# An antibody interface with an ascorbate-specific PTS IIB component

## The starting design and its site

The starting design was an antibody Fv set against the ascorbate-specific IIB component of a phosphotransferase system (PTS) from Entomoplasmatales.

Target sequence: MKFVAVCGQGLGSSLIIEMSIRDILISMGRDDIEVEHTNLNSFNNGDPSIDAVICGIDLADSIDFENKIVLNNLLDKEEIEEKLSEFFKENAM

Starting design: VH: EVQLVESGGGLVQPGGSLRLSCAASGYNIKFEWTHWVRQAPGKGLEWVARVFPKTGTTSYNQKFKGRFTLSVDNSKNTAYLQMNSLRAEDTAVYYCARGDIDWWGQGTLVTVSS VL: DIQMTQSPSSLSASVGDRVTITCRSSQSITYSNGLALLHWYQQKPGKAPKLLIYTTSYLQSGVPSRFSGSGSGTDFTLTISSLQPEDFATYFCSQLYSDPPTFGQGTKVEIK

Co-folded model of the target and the binder:
């Protein structure tokens, strides 16, 4: 299972966001979920290996993907955990 | 191929104005930050401002507040830096840069001199 | 503003030498996950800066493996393990943790 963080930041900020999400997933017992990062310019919405996209509200309406986890602050650990928990509950995971 | 090309630099008198352009190719600037960074001759680097073209969100170095304004034309894949009330200390090469200042253009020289 | 101070301001070294440049921030630039938005750039005369290392220790694509970065908190290091003639340049660190982004004053590396 693979989640992809899509943001418009850059190499360093995107990596920090990815690692924060990965750390939270591990703390939730979901180290089985791979996390990657990309920008919207490189995002392949047709990639069948992607199960969900994590993005900010600033890009959400520009990302053509069904399973989106939308955050106000991609570096807010409490918000990330809350939104991930909601996603898992809604999708029986 | 990703490229950023700055233009619009030149010689201007103190108090004058210039508009610099940052034309991007190989990616859509709408979805990424564009920064301006300057370097006075023989000096270090100084961050000027950034814009996120999709939302129009900007952030400015307070040193330049009120004198420099960012804008974008997404249809031309181009960002602009409007510089007003120019001073001799604004003489520098001006670079635009992508993302977290990951990718740089080659710069355009602004000379403010009588 | 977060001030970035590099040391030394300049150095001379021979081809094959190990070169170490330090960068110190006026306050911590490290996130709680241990990562810092600390970048290293190389600039040759008359050229734009080129990214070498992002987020303290991650090597940019196409950059030779003789370049490495390390550090945390306020203290960061760029290392060139075996100096080559093409490494004659000025090196800058930067932080993007807090606005405004700021750069170190630069370290000029000269070949003896």

All structures were models, and all effects on binding were predicted from them rather than measured. Antibody residues carry H: or L: for the heavy or light chain and are numbered sequentially along each; target residues have no prefix.

The heavy chain covered the G8–G10 loop, the start of the following helix, and the patches at N39–N41 and D58–S62. The light chain lay along that helix, over L11, L15, I16 and M19, and reached L75 and K77.

## Contacts across both chains

The first variant was H:K54A + L:Y54K. H:K54 had formed a salt bridge with D61 and a hydrogen bond to the D58 backbone, while the framework residue L:Y54 rested on L11. The variant was predicted to bind far more weakly and could not be placed reliably. Losing either the charge pair or the aromatic cover could have been responsible.

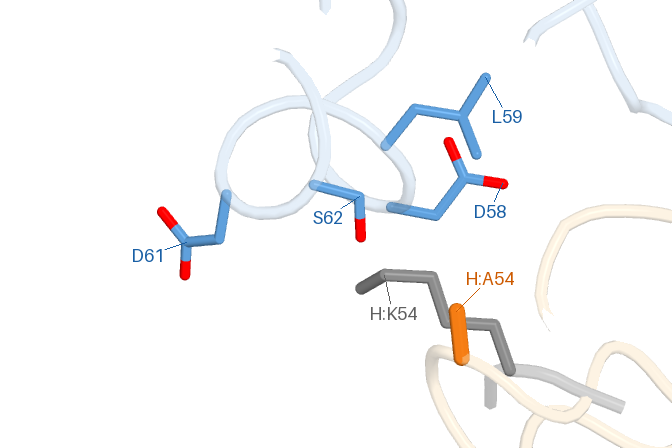
H:K54A beside D58, L59, D61 and S62, with the old side chain gray, the new one orange and target residues blue. Only one of the repeated predictions is pictured each time, with dashes for its possible hydrogen bonds; the text counts only contacts that most of the models share.

In H:R98H + L:L35V + L:T55I, the original arginine had grazed N39 and N41, the leucine had lain against I16 and M19, and the threonine against L15. Predicted binding was much weaker. No dependable pose emerged, and the mutations' effects could not be separated.

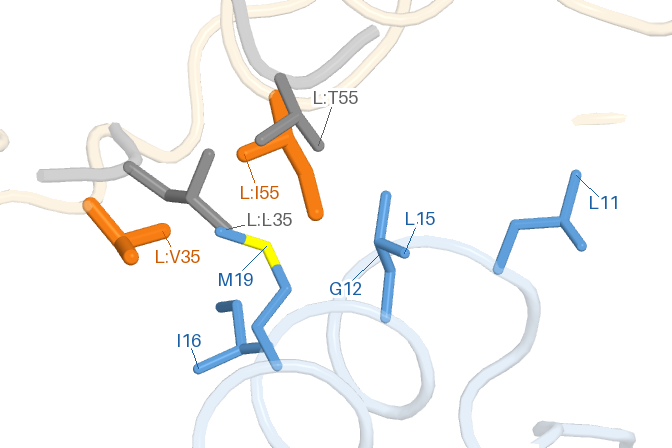
L:T55I and L:L35V near L15, I16 and M19.

H:Y27H + H:F31L + H:E32H altered CDR-H1, where H:Y27 had brushed N41, H:F31 had contacted L40, L59 and S62, and H:E32 had hydrogen-bonded to N39 and N41. This too was predicted to bind far more weakly. Its placement was uncertain, but reduced packing and disturbed hydrogen bonds were both plausible causes.

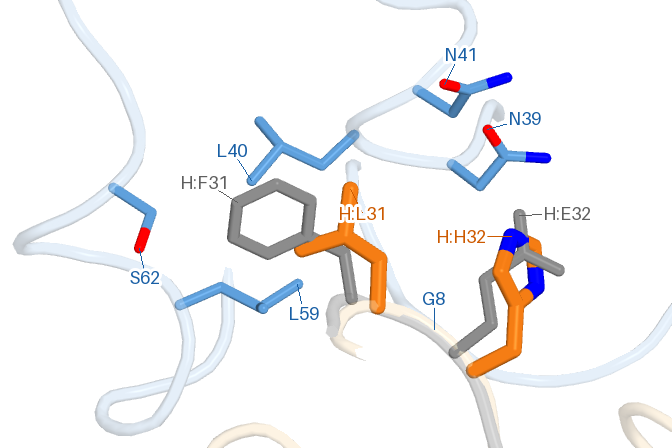
H:F31L and H:E32H near N39, L40, N41 and L59.

## The helix face and neighboring patches

L:Y54N changed only the tyrosine on L11. Much weaker binding was predicted, with no settled pose. A small polar amide probably could not cover the leucine as the ring had, which may also explain the earlier result with lysine.

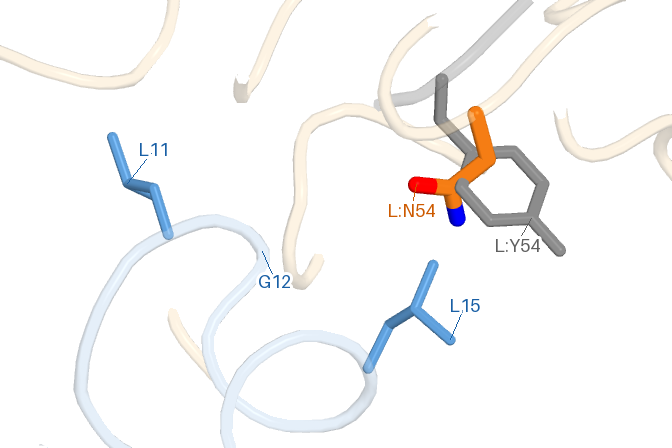
L:Y54N beside L11, G12 and L15.

The next variant was H:W33Q + L:Y31N + L:L37M. H:W33 had lain on Q9 and made a backbone hydrogen bond with G8; L:Y31 had touched I16 and L75, and L:L37 had touched G12 and I16. The combination was predicted to bind far more weakly. Without a trustworthy pose, the loss could not be localized.

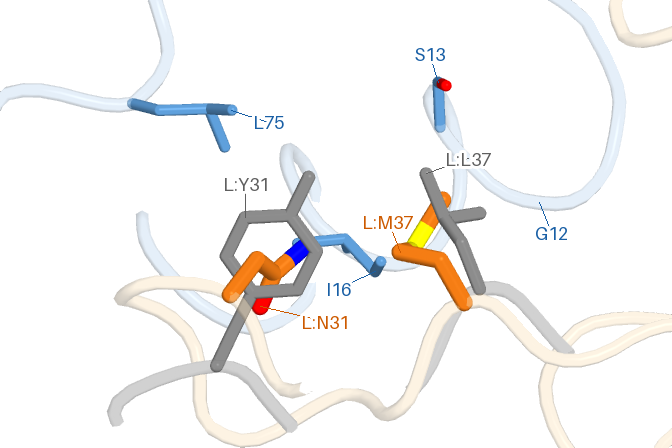
L:L37M and L:Y31N near G12, I16 and L75, with the variant laid onto the earlier design's pose.

L:Y31L replaced the ring against I16 and L75 on its own. Predicted binding again weakened greatly, and the complex could not be modelled with confidence. Hydrophobicity alone seemed insufficient here; tyrosine's reach and flat shape may have mattered.

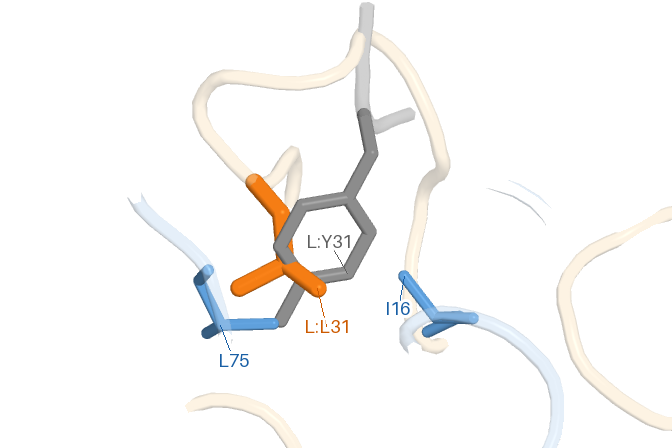
L:Y31L beside I16 and L75.

H:F31L + L:N33Y changed the phenylalanine on L40, L59 and S62 and an asparagine hydrogen-bonded to S20. The pair was predicted to bind more weakly. L:Y33 kept a bond to S20 and packed against I16 and S20, but H:L31 reached only L40, and L:S32 lost its bond to K77. Either loss might have outweighed the added packing.

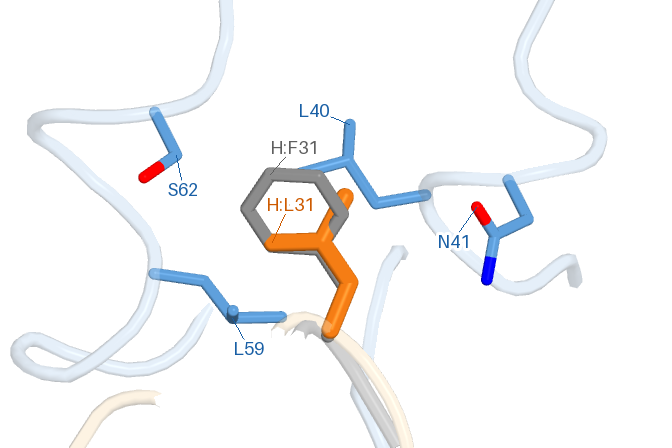
H:F31L beside L40, L59 and S62.

L:T55Y enlarged the threonine next to L15. The variant was predicted to bind much more weakly and had no reliable orientation. Space against the helix was probably limited, consistent with the earlier variant containing isoleucine here.

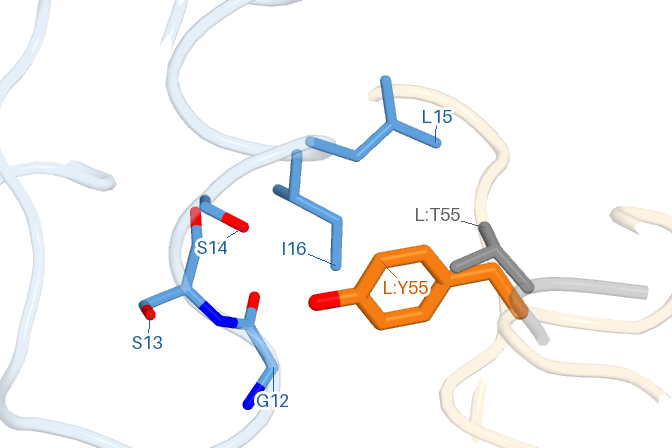
L:T55Y near G12, L15 and I16.

H:F31W enlarged the ring that met L40, L59 and S62. Tighter binding was predicted, and this became the best design so far. Tryptophan packed on L40 and L59, although the H:K54 contact with L59 and the L:S32 bond to K77 disappeared. The contacts alone did not explain the gain, but a broader ring may have covered this hydrophobic patch better than phenylalanine or leucine.

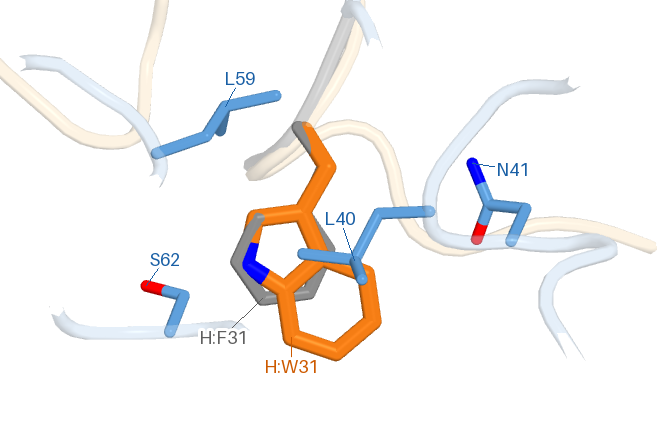
H:F31W beside L40, L59 and S62.

## The helix start and CDR-L1

H:N28Y + H:D102E + L:S32W was built on that design. H:N28 had bonded to N41 through its backbone, H:D102 had touched G10 and L11 and bonded to the L11 backbone, and L:S32 had only skimmed K77. The variant was predicted to bind more tightly, and all three mutations were carried forward.

H:Y28 kept the backbone bond. H:E102 bonded to the backbones of L11 and G12, a natural arrangement because a helix begins with exposed NH groups that suit a carboxylate. L:W32 spread across S20, D23, I24 and K77 and bonded to the L75 backbone. Either new interaction could have contributed.

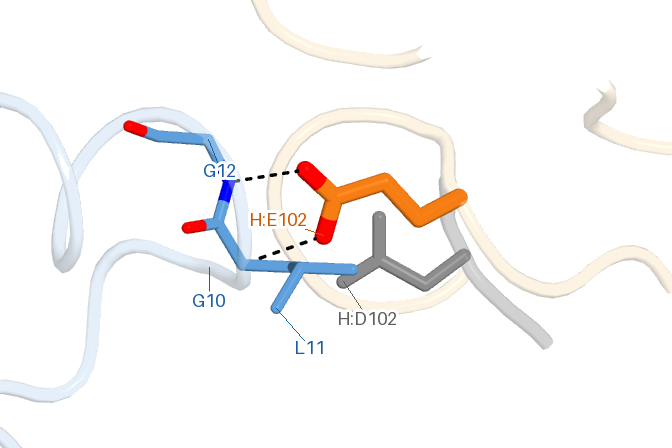
H:D102E beside G10, L11 and G12.

L:L35Q + L:P101G then changed the leucine on I16 and M19 and a CDR-L3 proline with no persistent target contact. Predicted binding tightened again, making this the best design so far. Glutamine touched the same residues, glycine remained away from the target, and L:Y58 gained contact with M19. A small adjustment of the light chain was possible, but the cause remained unclear.

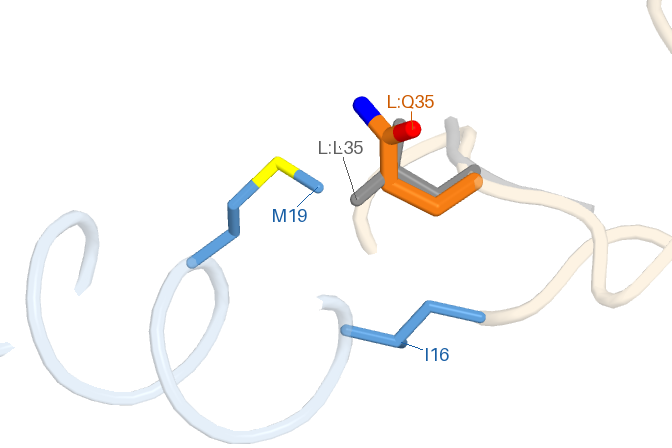
L:L35Q beside I16 and M19.

## The heavy-chain loops and their light-chain partners

H:Y28F removed the hydroxyl from a residue whose backbone bonded to N41. Predicted binding was essentially unchanged, and tyrosine was retained. The bond persisted, as it had with asparagine, suggesting that this contact depended little on the side chain.

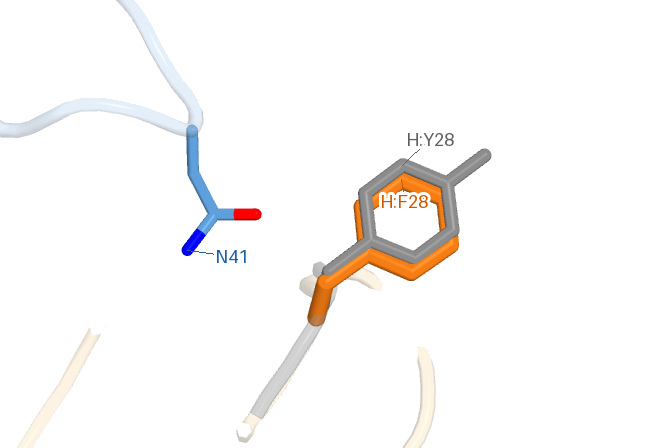
H:Y28F beside N41.

In H:R50K + H:K54R + L:Y31R, H:R50 had lightly touched Q9, H:K54 had engaged D58 and D61, and L:Y31 had contacted I16 and L75. Binding was predicted to be far weaker. H:K50 made no lasting contact. H:R54 bonded to the D58 backbone and S62 but lacked the D61 salt bridge, so keeping the charge had not preserved the pairing. L:R31 lost I16, which may also have been costly.

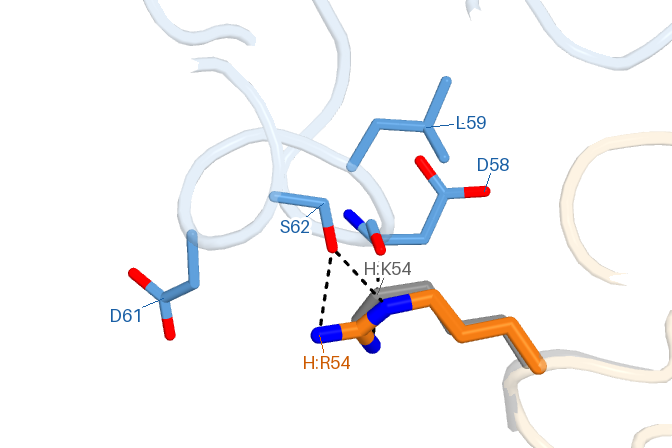
H:K54R beside D58, D61 and S62.

H:E102H + L:Q35L replaced the glutamate bonded to L11 and G12 and restored leucine against I16 and M19. This variant was predicted to bind more weakly. Histidine lay on G10 and L11 without the backbone bonds, which H:D100 took up. The H:W33 bond to Q9, H:W103 packing on L11 and L:Y58 packing on M19 were lost. Removing the carboxylate was a plausible cause, though the reversion could also have mattered.

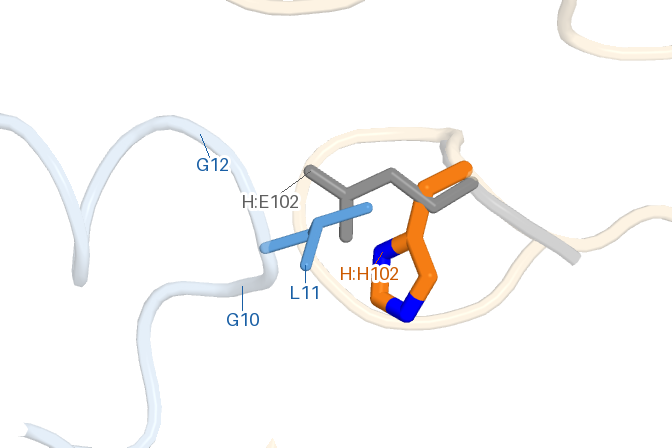
H:E102H beside G10, L11 and G12.

H:G99I + H:D100S + L:Y54H altered a glycine just grazing Q9 and G10, an aspartate bonded to S13 and, through its backbone, to Q9, and the tyrosine now covering L11 and L15. The result was much weaker predicted binding and no credible pose. Crowding of the loop, loss of the acid or replacement of the tyrosine could each have contributed.

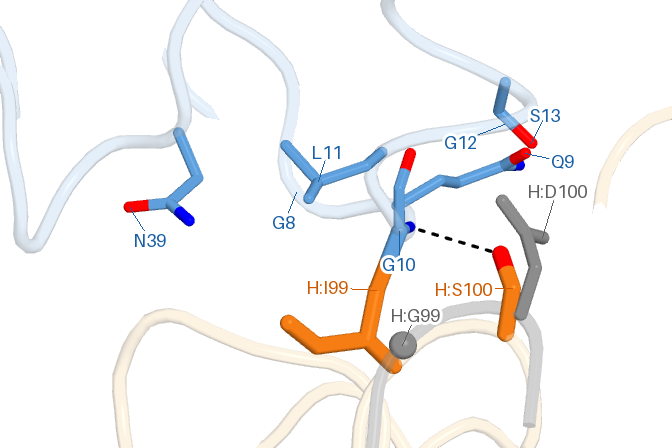
H:D100S and H:G99I near Q9, G10 and S13.

H:W33L replaced a tryptophan that had packed on and bonded to Q9 and shared a backbone bond with G8. The variant was predicted to bind about as tightly and was not adopted. Leucine still touched Q9 and paired backbones with both G8 and Q9, so the large ring appeared dispensable.

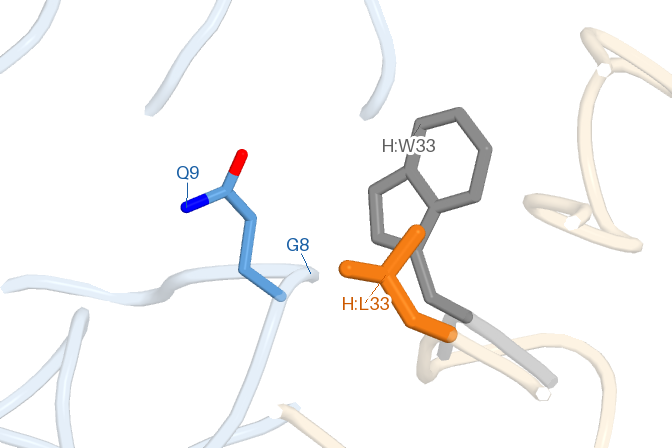
H:W33L beside G8 and Q9.

## What the target wants from a binder

The best design overall carried H:N28Y + H:F31W + H:D102E + L:S32W + L:L35Q + L:P101G. It had a confidently modelled interface and was predicted to bind far more tightly than the starting design.

Final design: VH: EVQLVESGGGLVQPGGSLRLSCAASGYYIKWEWTHWVRQAPGKGLEWVARVFPKTGTTSYNQKFKGRFTLSVDNSKNTAYLQMNSLRAEDTAVYYCARGDIEWWGQGTLVTVSS VL: DIQMTQSPSSLSASVGDRVTITCRSSQSITYWNGQALLHWYQQKPGKAPKLLIYTTSYLQSGVPSRFSGSGSGTDFTLTISSLQPEDFATYFCSQLYSDPGTFGQGTKVEIK

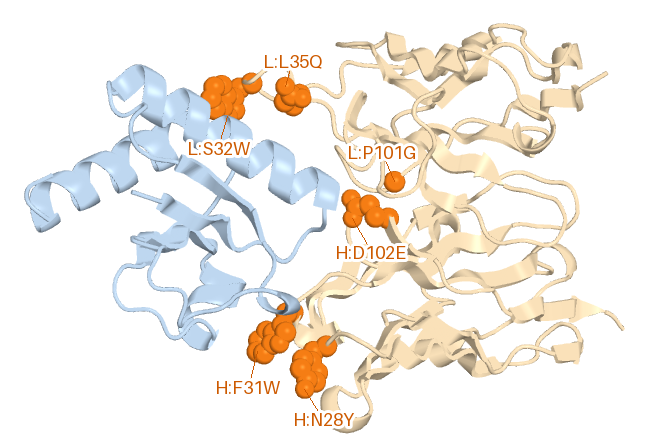
The final complex, with the target pale blue, the binder pale orange and side chains differing from the start as orange spheres.

The predictions favored aromatic cover for the target's hydrophobic patches. The clearest evidence supported tryptophan at H:31 against L40, tyrosine at L:54 over L11 and L15, and tyrosine at L:31 against I16 and L75. Tryptophan at L:32 and glutamine at L:35 were favored only within combinations.

The preferred polar arrangement, also inferred from combined mutations, placed acids at H:100 and H:102 by the helix start, lysine at H:54 opposite D61, and glutamate at H:32 by N39 and N41. H:28 and H:33 bonded through their backbones and tolerated phenylalanine and leucine, respectively.

The predictions argued against smaller replacements for the two light-chain tyrosines, against a bulky ring at L:55 and, less directly, against disturbing the charged contacts.